# Side-chain chemistry at the interface of a helical minibinder and HypA

A binder at this site on the archaeal hydrogenase nickel incorporation protein HypA faced a surface of mixed chemistry. Hydrophobic side chains, spread over an N-terminal loop and short strands, lay among charged residues and exposed backbone. The problem was to bury the nonpolar surface without leaving polar groups short of partners.

Target sequence: MIFLFNKNYKSLLSSLQMHEHSFIEAILSNIENRENVSKITIEVGELVGIDANHLGEHIIEKTGWDVSVSEKKSKVKCECGYNGEAKILQRLHDMVIFECPNCGNAPEILQGKDIKIINVTYK

Starting minibinder, 76 residues: DEEDEKELIEMLLENLKKIARGEDVTDDAWRMAQKLKRRIVLLMEKNPNFDPKIMERLEQQYKLAELKYERWKKKQ

Modelled complex:
Amino acid sequence: MIFLFNKNYKSLLSSLQMHEHSFIEAILSNIENRENVSKITIEVGELVGIDANHLGEHIIEKTGWDVSVSEKKSKVKCECGYNGEAKILQRLHDMVIFECPNCGNAPEILQGKDIKIINVTYK
Amino acid sequence: DEEDEKELIEMLLENLKKIARGEDVTDDAWRMAQKLKRRIVLLMEKNPNFDPKIMERLEQQYKLAELKYERWKKKQ
């Protein structure tokens, strides 16, 4: 949640170090008949702070499935009136720093900050 | 109280927005932002009644302003 402003959330440090594991558990929990799965396709939003290829490799190691990873572009809305893709300035360990390309402020995120399963292929 | 906390949050947010837009990129502006942040952190420790969405917005804006300040500082 808030890493700079809330020292009372000790689980935030654990969450930072285990962000990838949280996403993997969420992904796996939504898949039925796992013994019959051969491939999944996941969509990773560009504003998600996790390396998409590394996430895919970890799922392969854990499941033996084929994994395809695609990136979803962001959509943001700014108080200045801008509506469109965010301008990404830097990718940190588990955070993406981005701005409104029109005014340079932090825009509202409409899409691009999640991970979704978009296809499951069975044997 | 809650209204004082809200005003402090808005003050920090506006300060950070000016830095992010390039309008007020100085050591003094950054020091003020850091002072406001420290006061908010202390309030959160005493009265943890902050809206999570507002705190998420603050973190987003702070990290952006910090990057802009650091890049400006390196050019000096």

All structures and binding outcomes here were computed, and none was measured in an assay. Each mutant was compared with the parent sequence, the best design at that point, and its mutations were carried forward only where stated. Mutated positions always belong to the binder.

## The target's N-terminal loop

The mutation L58->V shortened a helix 3 leucine that lay against target F5. The sequence containing it was predicted to bind more loosely. Valine made no lasting contact, the binder shifted, and binder K37 and V41 also left F5. The shorter, branched side chain probably supported the surrounding packing less well.

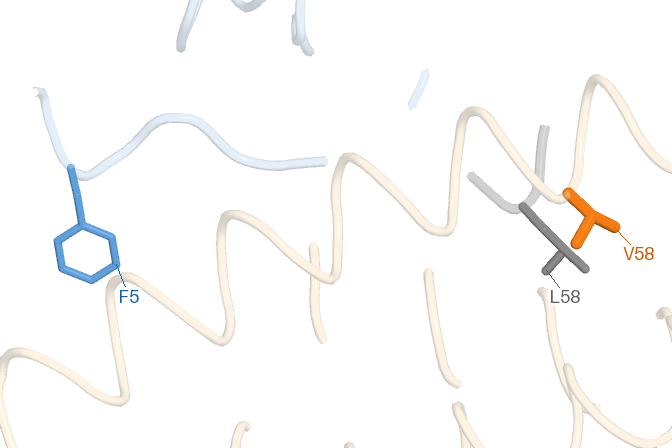
L58->V near target F5, with the old side chain in gray, the new one in orange and target residues in blue. Only one of the repeated predictions is pictured each time, with dashes for its possible hydrogen bonds; a bond that most other predictions lack is treated as absent in the text.

Y62->V replaced a helix 3 tyrosine that rested on target L4 and F5. Its predicted effect was to reduce binding sharply. Valine held neither residue, and as the binder moved, its Q60 and R71 lost hydrogen bonds to the target backbone. The broad aromatic ring may therefore have helped to position the whole helix.

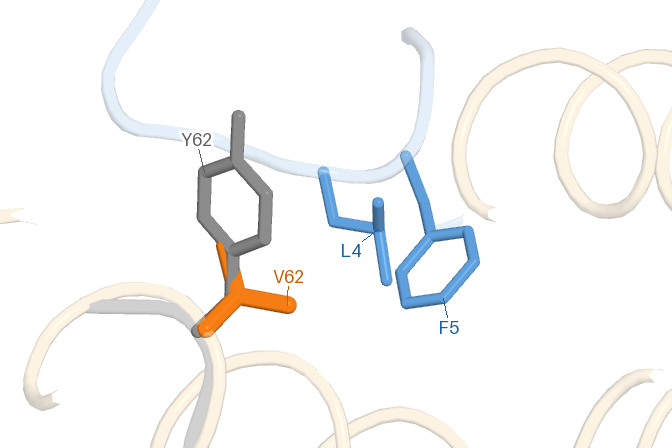
Y62->V with target L4 and F5.

M55->I altered another helix 3 neighbor of target F5. In comparison to the parent sequence, this mutant showed essentially no change in computed affinity. Isoleucine lost the contact, and the salt bridge from binder E56 to target K113 disappeared, suggesting that neither interaction contributed much.

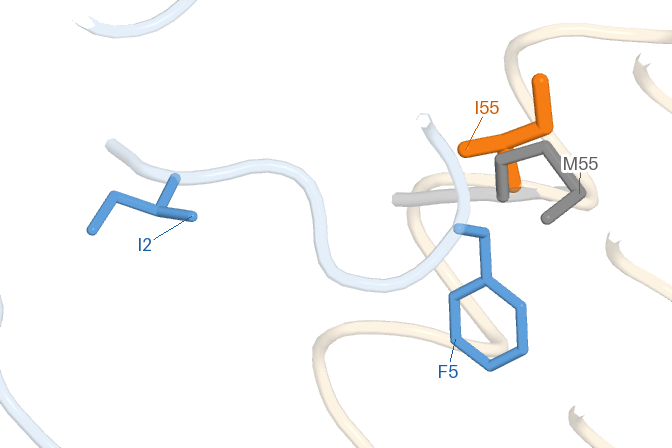
M55->I with target I2 and F5.

## Helix 3 across the strands and loops

One mutant combined K37->I in helix 2 with P52->L, E59->V and Q60->M in helix 3. K37 had touched target F5, E59 had touched F3 and F5, and P52 had no target partner. Q60 had lain on target F98 and A106 and hydrogen-bonded to the backbone of P107. Predicted affinity fell far below that of the parent sequence. In a shifted pose, V59 met target L13 and L16, M60 kept only F98, and binder I37, L58 and Y62 were off F5. This rearrangement may explain the loss, although no single mutation could be blamed.

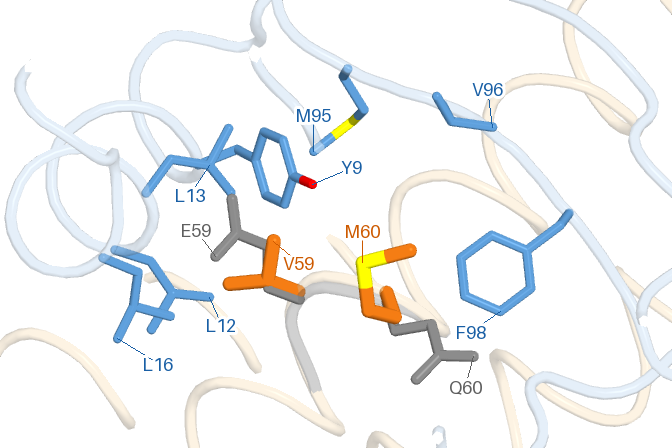
E59->V and Q60->M near target L13, L16 and F98, with the old binder laid onto the new pose.

A20->T, M55->F, Q60->F and L67->V were made together. A20, in helix 1, had grazed target G104 and N105, while L67, in helix 3, had covered L89, Q90 and I97. M55 and Q60 had the partners described above. The result was a predicted loss of affinity. T20 hydrogen-bonded to target N105, F55 retained target F5, and F60 spread over I97, F98 and A106. However, V67 no longer reached target Q90, and binder positions 60 and 61 lost their bonds to the target backbone. The added nonpolar contact perhaps failed to repay these losses.

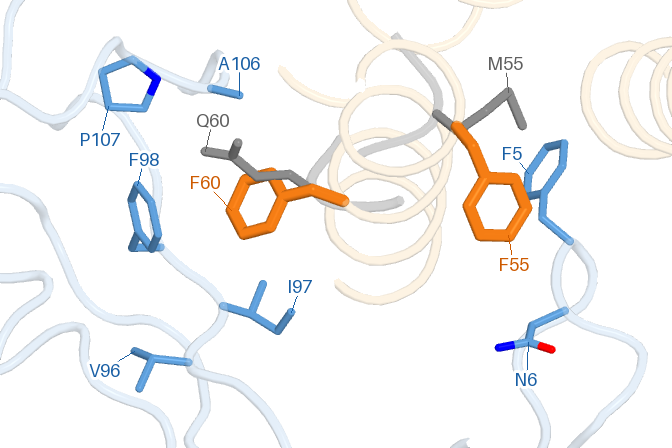
Q60->F and M55->F with target F5, I97, F98, A106 and P107.

K63->V removed a helix 3 lysine that lay against target L4 and M95. The prediction indicated little effect on affinity. Valine kept those partners and added target I97, which suggested that the lysine had served mainly through its hydrocarbon stem.

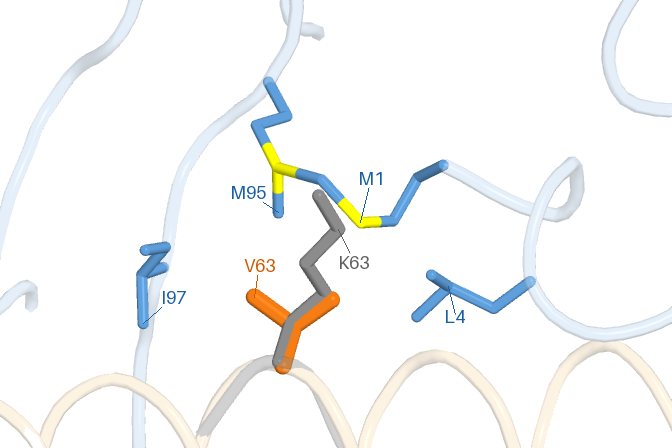
K63->V with target L4, M95 and I97.

Q61->H changed a helix 3 glutamine that touched target A106 and hydrogen-bonded to its backbone. This sequence was predicted to bind more tightly and became the parent sequence. Histidine stayed against A106 without the hydrogen bond. Binder L64 gained target I97 and binder K68 bonded to the backbone of target G104, although binder L58 left F5. The ring may have seated this stretch of helix more favorably.

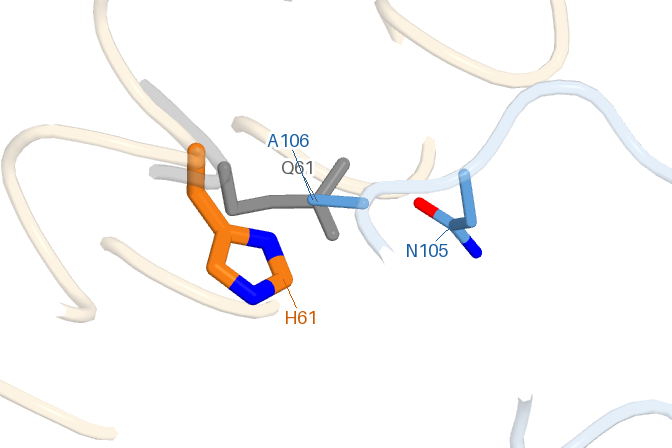
Q61->H with target N105 and A106.

## The flanks of the interface

E59->R reversed the charge of a residue that now only brushed target F5. It did essentially nothing to predicted binding. Arginine formed a salt bridge with target D94 and lay against M95, but the cost of removing water from the charges may have offset the pairing.

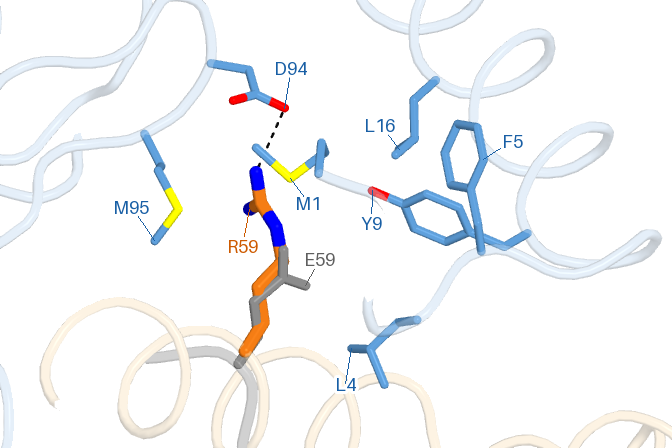
E59->R with target F5, D94 and M95.

E59->R was then combined with R21->M in helix 1 and K35->E and M44->L in helix 2. R21 had touched target N105, M44 had skimmed F5 and Y9, and K35 had no target partner. Relative to the parent sequence, the mutant showed a gain in predicted affinity, and all four mutations were carried forward. In a shifted pose, M21 lay on target C103 and N105, and R59 touched F5 and M95 while pairing with D94. E35 and L44 had no persistent contacts. Methionine plausibly suited the cysteine-containing loop, but the credit could not be assigned, and R59 alone had been neutral.

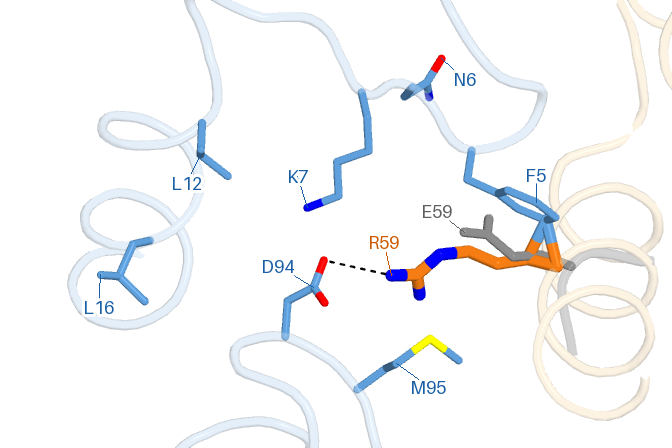
E59->R in the combined mutant, with target F5, D94 and M95.

The next mutant carried A20->S, M21->F, V41->W and R71->M. A20 and M21 had bordered the target loop around N105, V41 in helix 2 had grazed target I2, and R71 in helix 3 had hydrogen-bonded to the backbone of target L89. Computed affinity stood far below that of the parent sequence, and the binder could not be placed reliably. Crowding by the larger rings and methionine's inability to replace the arginine's hydrogen bond were both possible causes.

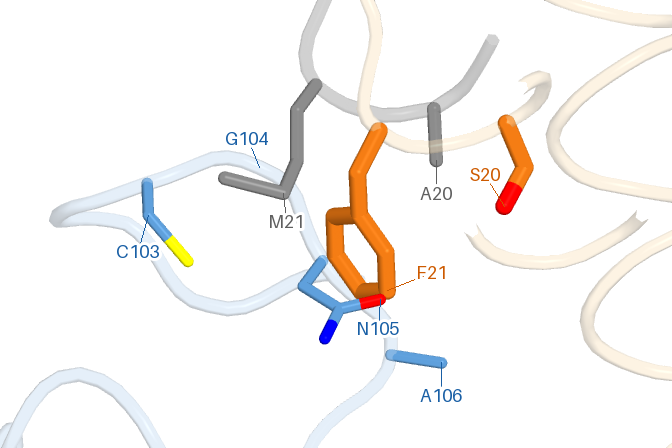
M21->F and A20->S near target C103, G104 and N105, with the mutant laid onto the earlier design's pose.

## The strand face and its charged border

M21->V, Q60->F, K63->I and L64->T were introduced together. M21 and Q60 had lain along the target segment from F98 to P107, K63 on target M95 and I97, and L64, also in helix 3, on target I97, E99 and A106. A large loss of affinity was predicted, with no dependable model of the complex. Threonine may have been too short and polar for the central position 64, although the loss of Q60's hydrogen bond could also have contributed.

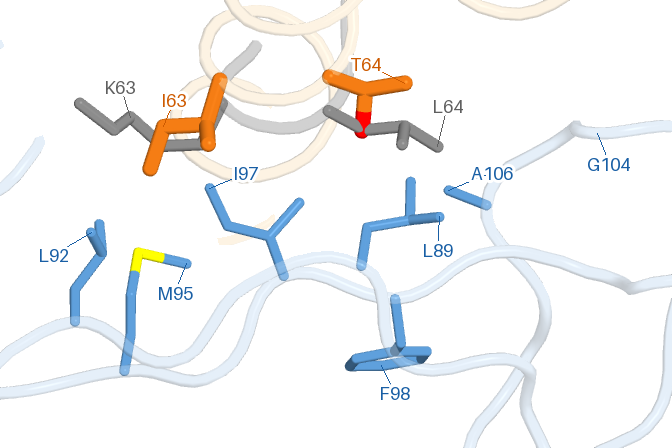
K63->I and L64->T near target M95, I97 and A106, with the mutant laid onto the earlier design's pose.

K68->D replaced a helix 3 lysine that paired with target E99 and bonded to the backbone of G104. The prediction signaled a severe drop in affinity and left the pose uncertain. Aspartate could supply neither interaction and would probably have repelled E99.

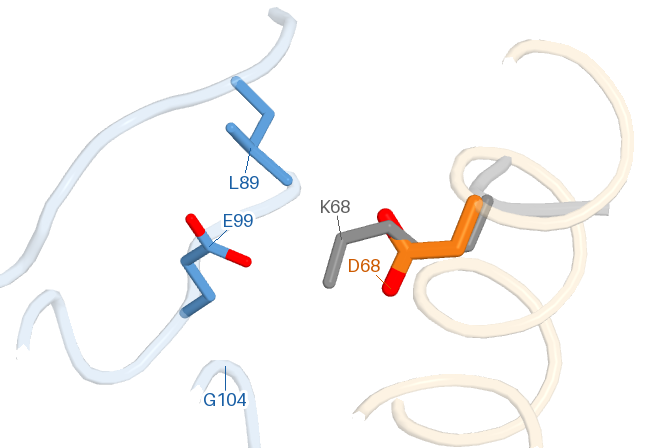
K68->D near target E99 and G104, with the mutant laid onto the earlier design's pose.

E66->K reversed a helix 3 charge that had no steady partner on the target. The sequence containing it bound more loosely in the prediction. Lysine likewise made no contact, yet binder K17, M55 and Y62 lost their packing on target N105, L4 and F5, respectively. The contacts did not explain how this effect spread.

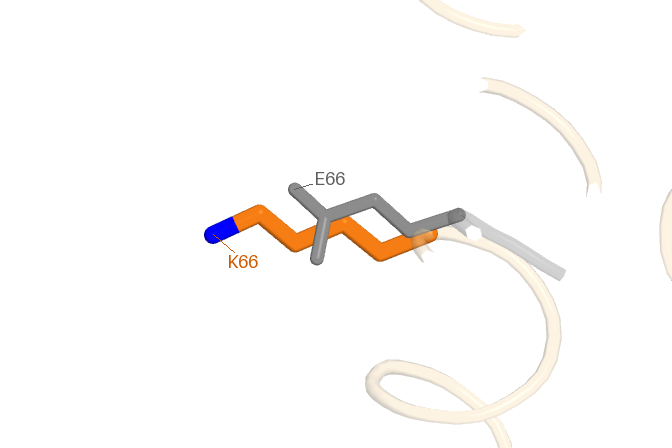
E66->K, with no target residue close enough to be drawn.

## Positions around the nonpolar patches

K17->R, K37->M, L58->V and Q60->N formed another combination. K17, in helix 1, had paired with target E79 and touched N105, whereas K37 was by now out of contact. L58 had rested on target L4, and Q60 had reached the backbone of target P107. The predicted effect was a steep reduction in binding, without a trustworthy pose. L58->V had already been unfavorable alone, and asparagine may have been too short to stand in for Q60.

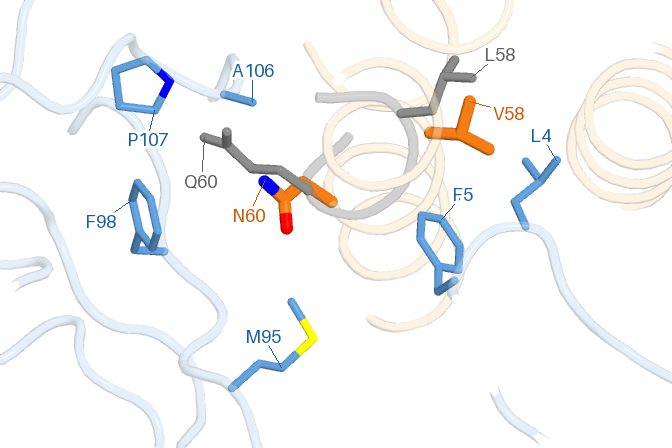
Q60->N and L58->V near target L4, F98 and P107, with the mutant laid onto the earlier design's pose.

K63->A truncated the lysine lying on target M95 and I97. Compared with the parent sequence, the mutant showed about the same computed affinity. Even alanine maintained this packing, implying, as valine had, that the position needed neither length nor positive charge.

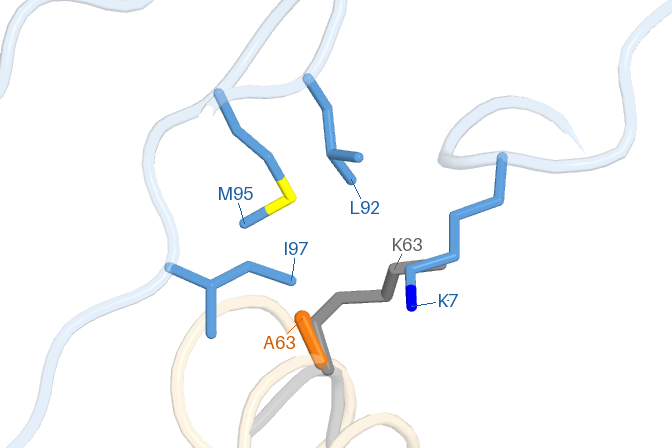
K63->A with target M95 and I97.

K37->A shortened the helix 2 lysine, which lacked a stable target contact. Predicted affinity stood roughly level with that of the parent sequence. Alanine touched target F5, while binder M55 left target L4 and binder R59 left target M95. These small exchanges may have canceled out.

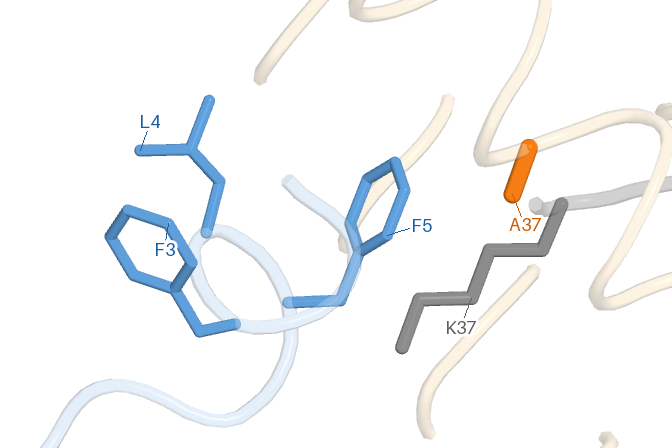
K37->A with target F3, L4 and F5.

K17->P, K37->G, M55->Q and L58->K were tested as a group. K17 had been paired with target E79, K37 had been free, and M55 and L58 had lain against target L4. The outcome was a large predicted loss, with no reliable placement. Proline and glycine could have destabilized their helices, while glutamine and lysine would have brought polar groups to a hydrophobic patch.

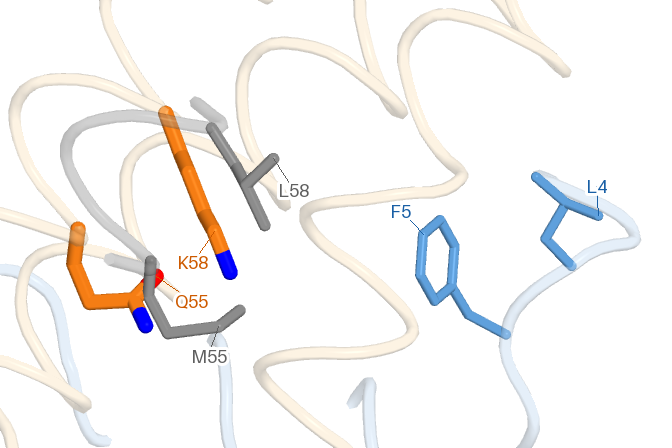
M55->Q and L58->K with target L4 and F5.

R59->L, Y62->V, K63->E and L67->N changed helix 3. R59 had paired with target D94 and touched F5 and M95, Y62 had lain on F5, K63 on M95 and I97, and L67 on L89, Q90 and I97. The prediction pointed to much weaker binding and gave no credible pose. Y62->V had been highly unfavorable alone, and polar side chains against the nonpolar strand face may have added to the cost.

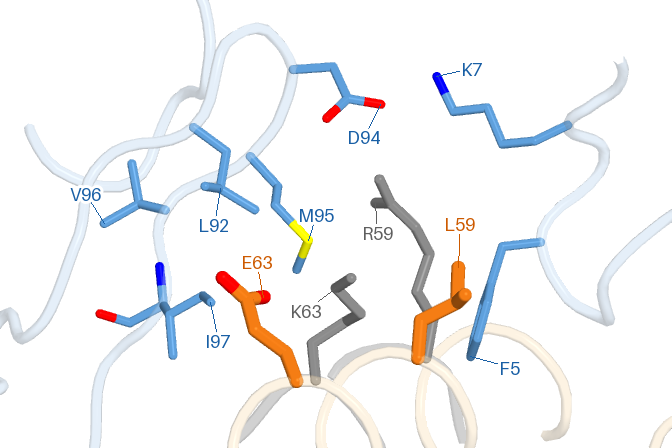
R59->L and K63->E near target D94, M95 and I97, with the mutant laid onto the earlier design's pose.

## Requirements of the site

The best design carried R21->M, K35->E, M44->L, E59->R and Q61->H. It was predicted to bind more tightly than the starting sequence, through a confidently modeled interface.

Final sequence: DEEDEKELIEMLLENLKKIAMGEDVTDDAWRMAQELKRRIVLLLEKNPNFDPKIMERLRQHYKLAELKYERWKKKQ

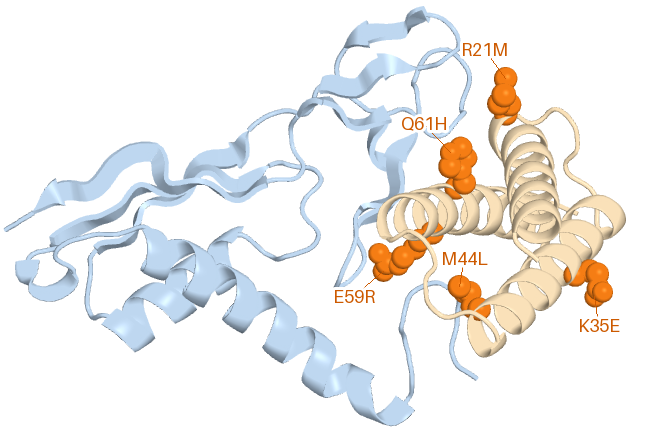
The whole final complex, with the target in pale blue, the binder in pale orange and side chains that differ from the start as orange spheres.

The predictions favored an interface carried mainly by helix 3. Single mutations supported a large aromatic residue at binder position 62 against target F5, leucine over valine at 58, histidine over glutamine at 61 beside target A106, and lysine at 68 opposite target E99. Evidence from combinations was less certain, but favored leucines at binder positions 64 and 67 on the strands, Q60 and R71 as hydrogen-bond donors to the target backbone, and K17 and M21 on the helix 1 flank. Binder positions 37, 55, 59 and 63 each tolerated a substitution with little predicted effect.

The predictions argued against shortening binder L58 or Y62 to valine, placing an acid opposite target E99, or reversing the charge of binder E66. More tentatively, they disfavored polar replacements on the hydrophobic patches, helix-breaking residues, and trading hydrogen bonds to the target backbone for nonpolar bulk.